# Side-chain replacements in a minibinder against a DUF4258 protein

The target was a bacterial DUF4258 domain-containing protein.

Target sequence: MSKEPFKRSDALKFARRLLDEGSVVLKQHAKDRMKERRLATTDIENIIEGGFINSEGEQRDGRWTYVIETPRMGLAVAFRCDEAGEAHELVIVSVWRKS

Starting minibinder sequence: SEKEKLLNKYKKDLKSDVKKLMKKYDKKYKKAEKAGNLKEFREKDAKKARKQFRKIFMDIFDKAIHAGLSSEQIEELEALKDELSKGFEEVLNQ

In silico complex, binder last:
Amino acid sequence: MSKEPFKRSDALKFARRLLDEGSVVLKQHAKDRMKERRLATTDIENIIEGGFINSEGEQRDGRWTYVIETPRMGLAVAFRCDEAGEAHELVIVSVWRKS
Amino acid sequence: SEKEKLLNKYKKDLKSDVKKLMKKYDKKYKKAEKAGNLKEFREKDAKKARKQFRKIFMDIFDKAIHAGLSSEQIEELEALKDELSKGFEEVLNQ
């Protein structure tokens, strides 16, 4: 069962905790973007640690996605949740530079 | 191919770096166990160990991505990381 959508403050807190625990996976689109745009995992870490979630989660294909932003960067994340609905893994869906 | 040779090098580096880390934290675990400090180990050392594991993998991952390895080759690195992670967690949770 899922407790999603998480409140923005909770989603950010969970993302930071899961990063600190090392429970992070990257989707292929995020890997492709890193290759194309010469982004490193340090860029992703910086967005999570210093960014904000400014909009509510959005559902895509049955999965809630959240956007963490800094003035320069955007990061789309999702969570894998356990049976109790607690987030146990952070999924990096996409990453981009803002123009 | 040259990229297949590079993949094999990255796999070797990942195995080597993680096994050194496991050895380090196995020693720290046993020292903490003997001193009756396993609670502190789990709260401090284990967290630090997981961060170090993540950094080892992410550094190699970034190299592989920027060297132009294919998605299938990157998936092989990720599979190896998952395998090593299981052994790593066993060391931390003895």

All structures were modeled, and every effect on binding is a computed estimate that has not been tested experimentally.

## Helix 2 and the target surface around T41

The H66G variant's predicted hold on the target was looser than that of the starting design, which remained the current lead. In binder helix 2, H66 had rested against target A40 and hydrogen-bonded to the backbone of L39 in the same loop. The variant could not be placed reliably on the target. Glycine both removes the side chain and tends to destabilize helices, so either effect could have been responsible.

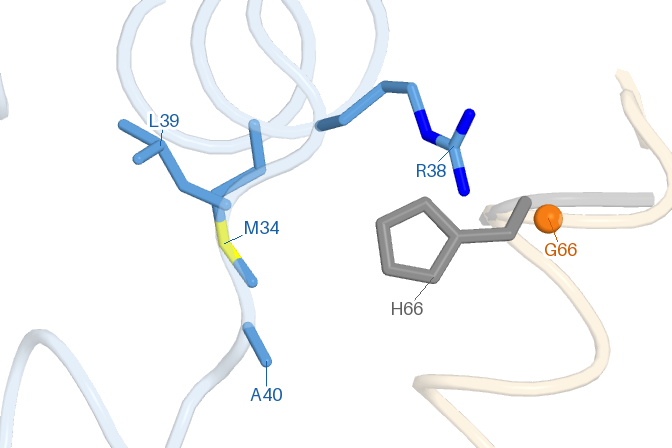
H66G overlaid on the earlier design's pose, with the old side chain in gray, the new residue in orange and target M34, R38, L39 and A40 in blue. In every panel, a dashed line is a polar contact in that particular model; the text follows the consensus of the predictions, so the two can differ.

Predicted binding was also reduced after I65V, and the replacement was dropped. Binder I65 had lain against K31, M34 and K35 on a target helix. Valine is shorter and may have reached this surface less well, although the model gave no dependable pose to confirm it.

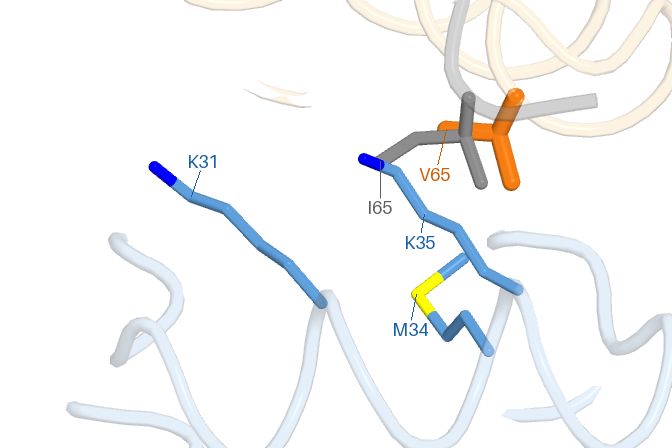
I65V beside target K31, M34 and K35.

M58W was predicted to leave the binder attached far more tightly, and this variant became the current lead. Methionine had touched only target T41, whereas tryptophan also reached L19, V24, L26 and E45. Its broad indole ring probably covered a largely nonpolar patch that methionine had left open. Elsewhere, binder K47 gained a salt bridge to target E21, and binder R54 met target V24.

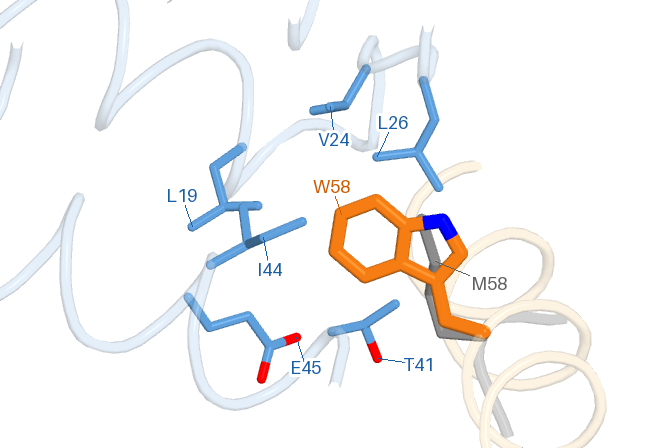
M58W among target L19, V24, L26, T41, I44 and E45.

Once D62Y was in the sequence, computed affinity was far lower, so aspartate was retained. Binder D62 had sat against target A40 and T41, hydrogen-bonding to both the backbone and the side chain of T41. The variant had no trustworthy pose. A small carboxylate suits such a site at the start of a target helix, and a bulky phenol presumably could not reproduce its geometry.

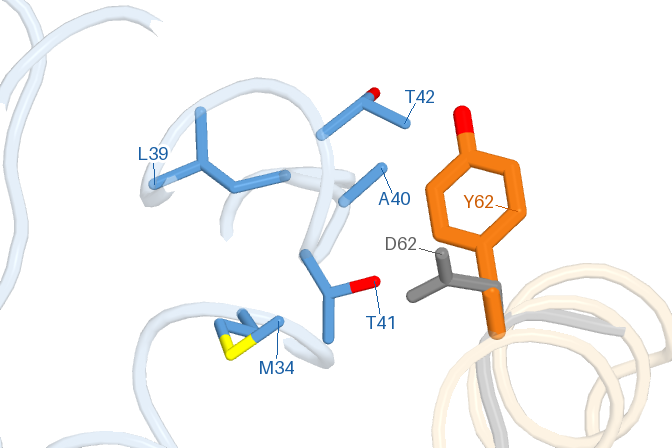
D62Y overlaid on the earlier design's pose, near target L39, A40, T41 and T42.

With R54L, affinity was expected to increase greatly, and the replacement was carried forward. Binder R54 had formed a salt bridge with target E45 and a hydrogen bond to the backbone of target L19. Leucine gave up both while staying against target G22 and V24. The contacts alone did not explain the gain, but a compact nonpolar residue may have fitted better beside binder W58, without the cost of partly burying a charge.

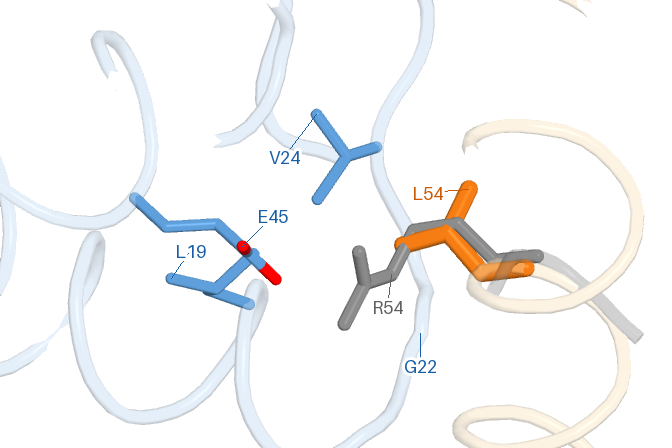
R54L beside target L19, G22, V24 and E45.

## Positions facing the target helix around K31

Next to the current lead, the F61I variant bound about equally well in the model, and it was not adopted. Binder F61 had contacted target L26, K31, M34 and T41, while isoleucine only grazed L26. Binder I65 gained contact with target K31, and binder L69 lost a backbone hydrogen bond to target K35. The aromatic ring apparently mattered less than its contacts suggested.

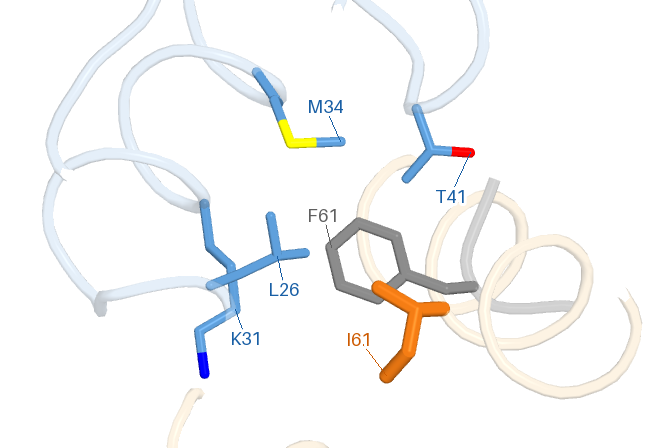
F61I among target L26, K31, M34 and T41.

The E75Q variant's modeled hold was neither firmer nor looser than that of the current lead, so glutamate stayed. In binder helix 3, E75 had made no persistent contact with the target, and glutamine merely brushed target Q28. The charge at this peripheral position seemed to matter little.

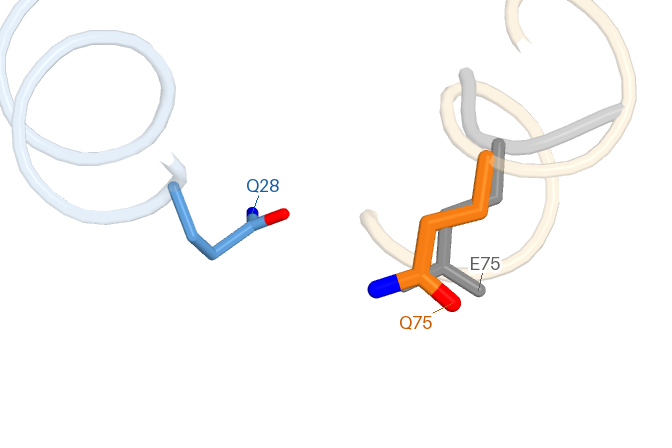
E75Q near target Q28.

## The patch around target V24

Binding after W58F was predicted to be weaker, and tryptophan was kept. Phenylalanine contacted target V24, L26 and T41 but did not reach L19 or E45, while binder F61 lost its own contact with target L26. The smaller ring probably spanned too little of the patch.

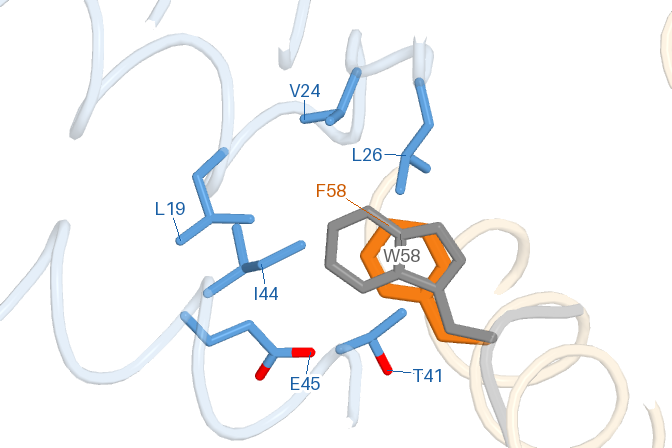
W58F among target L19, V24, L26, T41, I44 and E45.

In the model, L54Y left the binder holding the target far less tightly, and leucine remained. Tyrosine stayed against target G22 and hydrogen-bonded to the L19 backbone, but lost V24. Binder K47 also lost its salt bridge to target E21. Arginine had bonded to the same backbone, which suggested that a compact nonpolar fit was worth more here than a hydrogen bond.

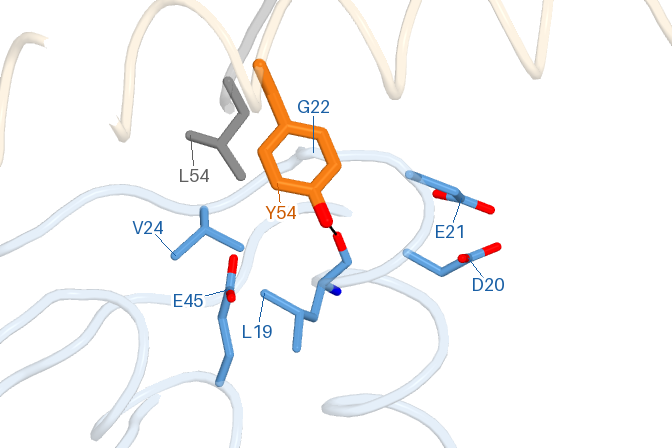
L54Y beside target L19, D20, E21, G22, V24 and E45.

## The helix 2–helix 3 junction and the central patch

Once I65L+S71K was in the sequence, predicted affinity was higher, and this variant became the current lead. Binder I65 had by then touched only target M34, whereas leucine reached K35 as well. In binder helix 3, S71 had skimmed target Q28 and K35, and lysine settled against Q28. Binder F61 lost contact with target M34. Either replacement could have improved the fit along the target helix, but neither was tested alone.

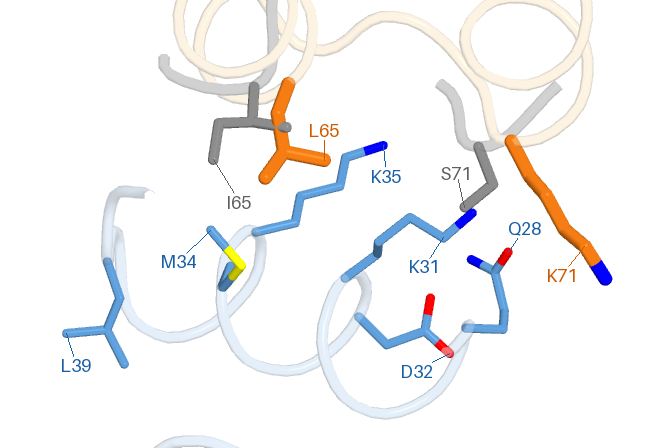
I65L+S71K beside target Q28, K31, D32, M34, K35 and L39.

With W58Y, affinity was expected to decrease sharply, and the variant was set aside. Tyrosine lay against target L26 and T41, losing tryptophan's contacts with L19, V24 and E45. Binder L54 also parted from target V24, and binder K47 from target E21. Besides having a smaller ring, tyrosine may have brought a hydroxyl into poorly suited, nonpolar surroundings.

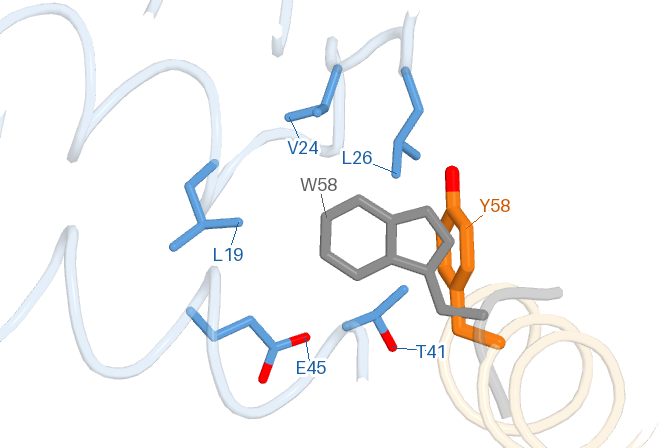
W58Y among target L19, V24, L26, T41 and E45.

Compared with the current lead, the L65K variant was computed to bind worse, so leucine stayed. Lysine preserved the contacts with target M34 and K35 and hydrogen-bonded to the L39 backbone. However, binder H66 lost its own bond to that backbone and its contact with target R38. The new bond was therefore only an exchange, and a positive charge near target K31 and K35 was probably unfavorable.

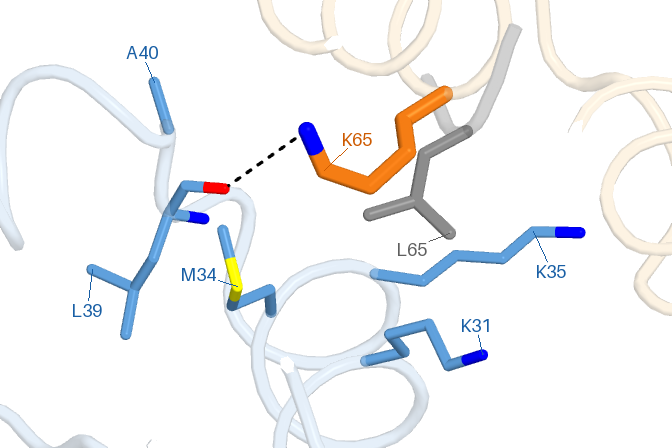
L65K beside target K31, M34, K35, L39 and A40.

## Helix 2 from its center to its flanks

Judged against the current lead, the W58N+H66E variant's predicted hold was far looser, and neither replacement was kept. Binder W58 had covered the patch around target V24, and binder H66 had engaged the target loop from R38 to A40. No reliable pose emerged, and this variant alone could not separate the loss of the indole from that of the histidine.

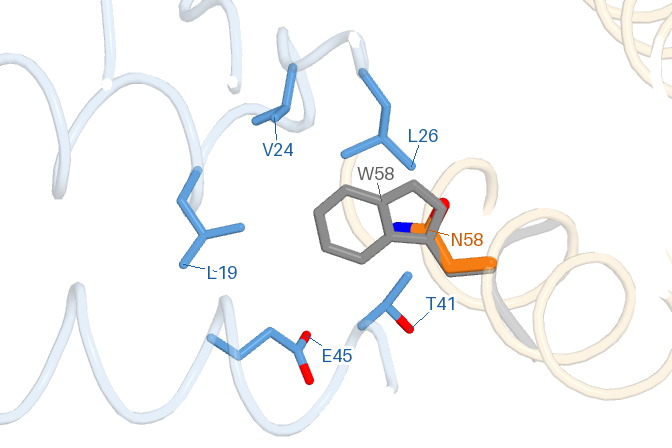
W58N overlaid on the earlier design's pose, among target L19, V24, L26, T41 and E45.

Computed binding after W58I was greatly reduced, and tryptophan again remained. Where the indole had spanned target L19, V24, T41 and E45, isoleucine yielded no credible bound arrangement. Hydrophobicity alone appeared insufficient, probably because a short, branched side chain cannot supply a broad, flat surface.

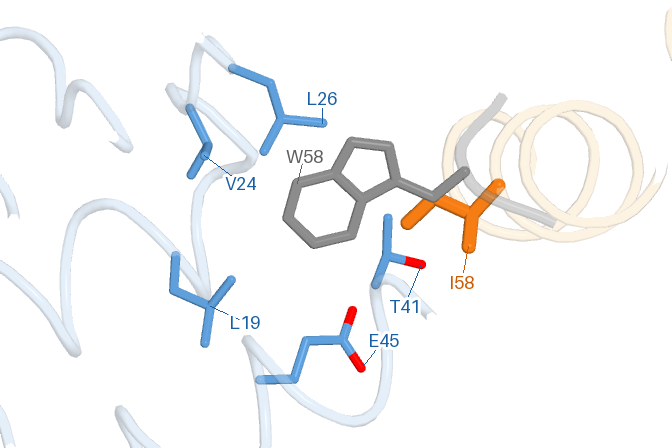
W58I among target L19, V24, L26, T41 and E45.

By itself, H66E was predicted to leave the binder attached about as tightly, and it was not adopted. Glutamate made no lasting contact in place of histidine's with target R38, L39 and A40. Meanwhile, binder K51 gained a hydrogen bond to the target L19 backbone, and binder F61 regained target M34. This result implicated W58N in the earlier double variant. It also suggested that glycine's penalty at position 66 arose from helix flexibility, although that comparison involved a different background.

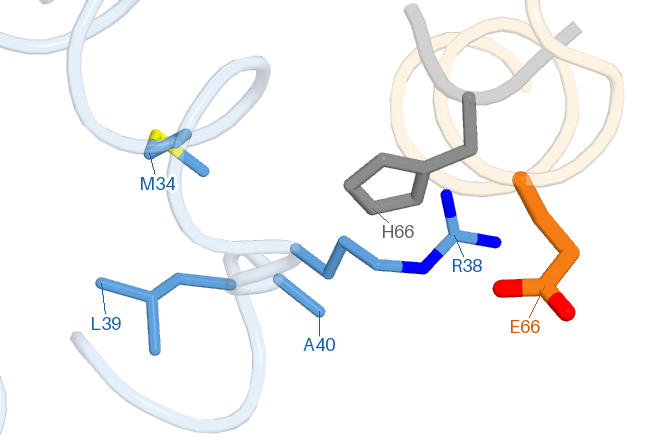
H66E near target M34, R38, L39 and A40.

With K47N in the sequence, modeled affinity was essentially unchanged, and lysine was retained. Asparagine still touched target E21 but could not form the salt bridge. That ion pair, at the edge of the interface, probably contributed little.

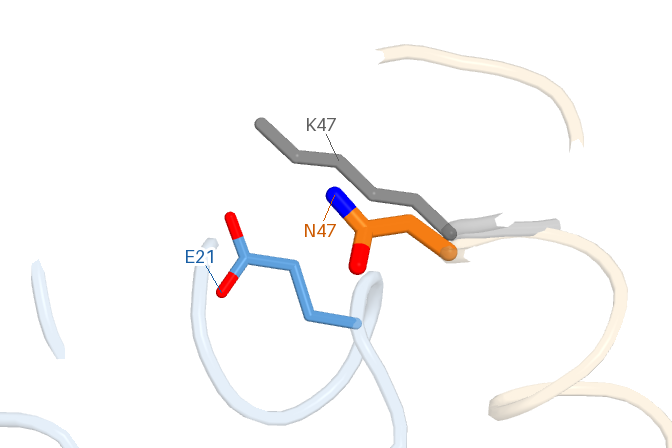
K47N beside target E21.

## What the predictions favor

The best design overall carried R54L+M58W+I65L+S71K. It was predicted to bind far better than the starting design, with a confidently modeled interface.

Final minibinder sequence: SEKEKLLNKYKKDLKSDVKKLMKKYDKKYKKAEKAGNLKEFREKDAKKARKQFLKIFWDIFDKALHAGLSKEQIEELEALKDELSKGFEEVLNQ

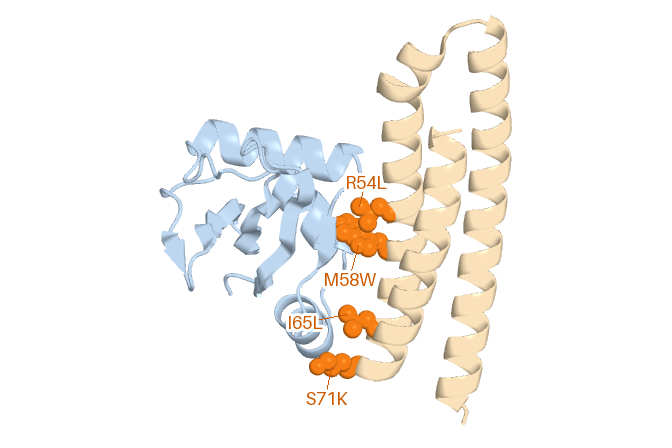
The final complex, with the target in pale blue, the binder in pale orange and the side chains that differ from the start as orange spheres.

The predictions favored an interface carried by binder positions 54, 58 and 62 on helix 2. They called for tryptophan at 58 across target L19, V24, T41 and E45, leucine at 54 against target G22 and V24, and aspartate at 62 to hydrogen-bond with target T41. Leucine at 65 and lysine at 71 were favored as a pair along the target helix bearing Q28, M34 and K35. Binder positions 47, 61, 66 and 75 each tolerated a replacement.

The choices to avoid in the binder, according to the models, were smaller side chains at 58, even aromatic ones, arginine or tyrosine at 54, tyrosine at 62, valine or lysine at 65, and glycine at 66.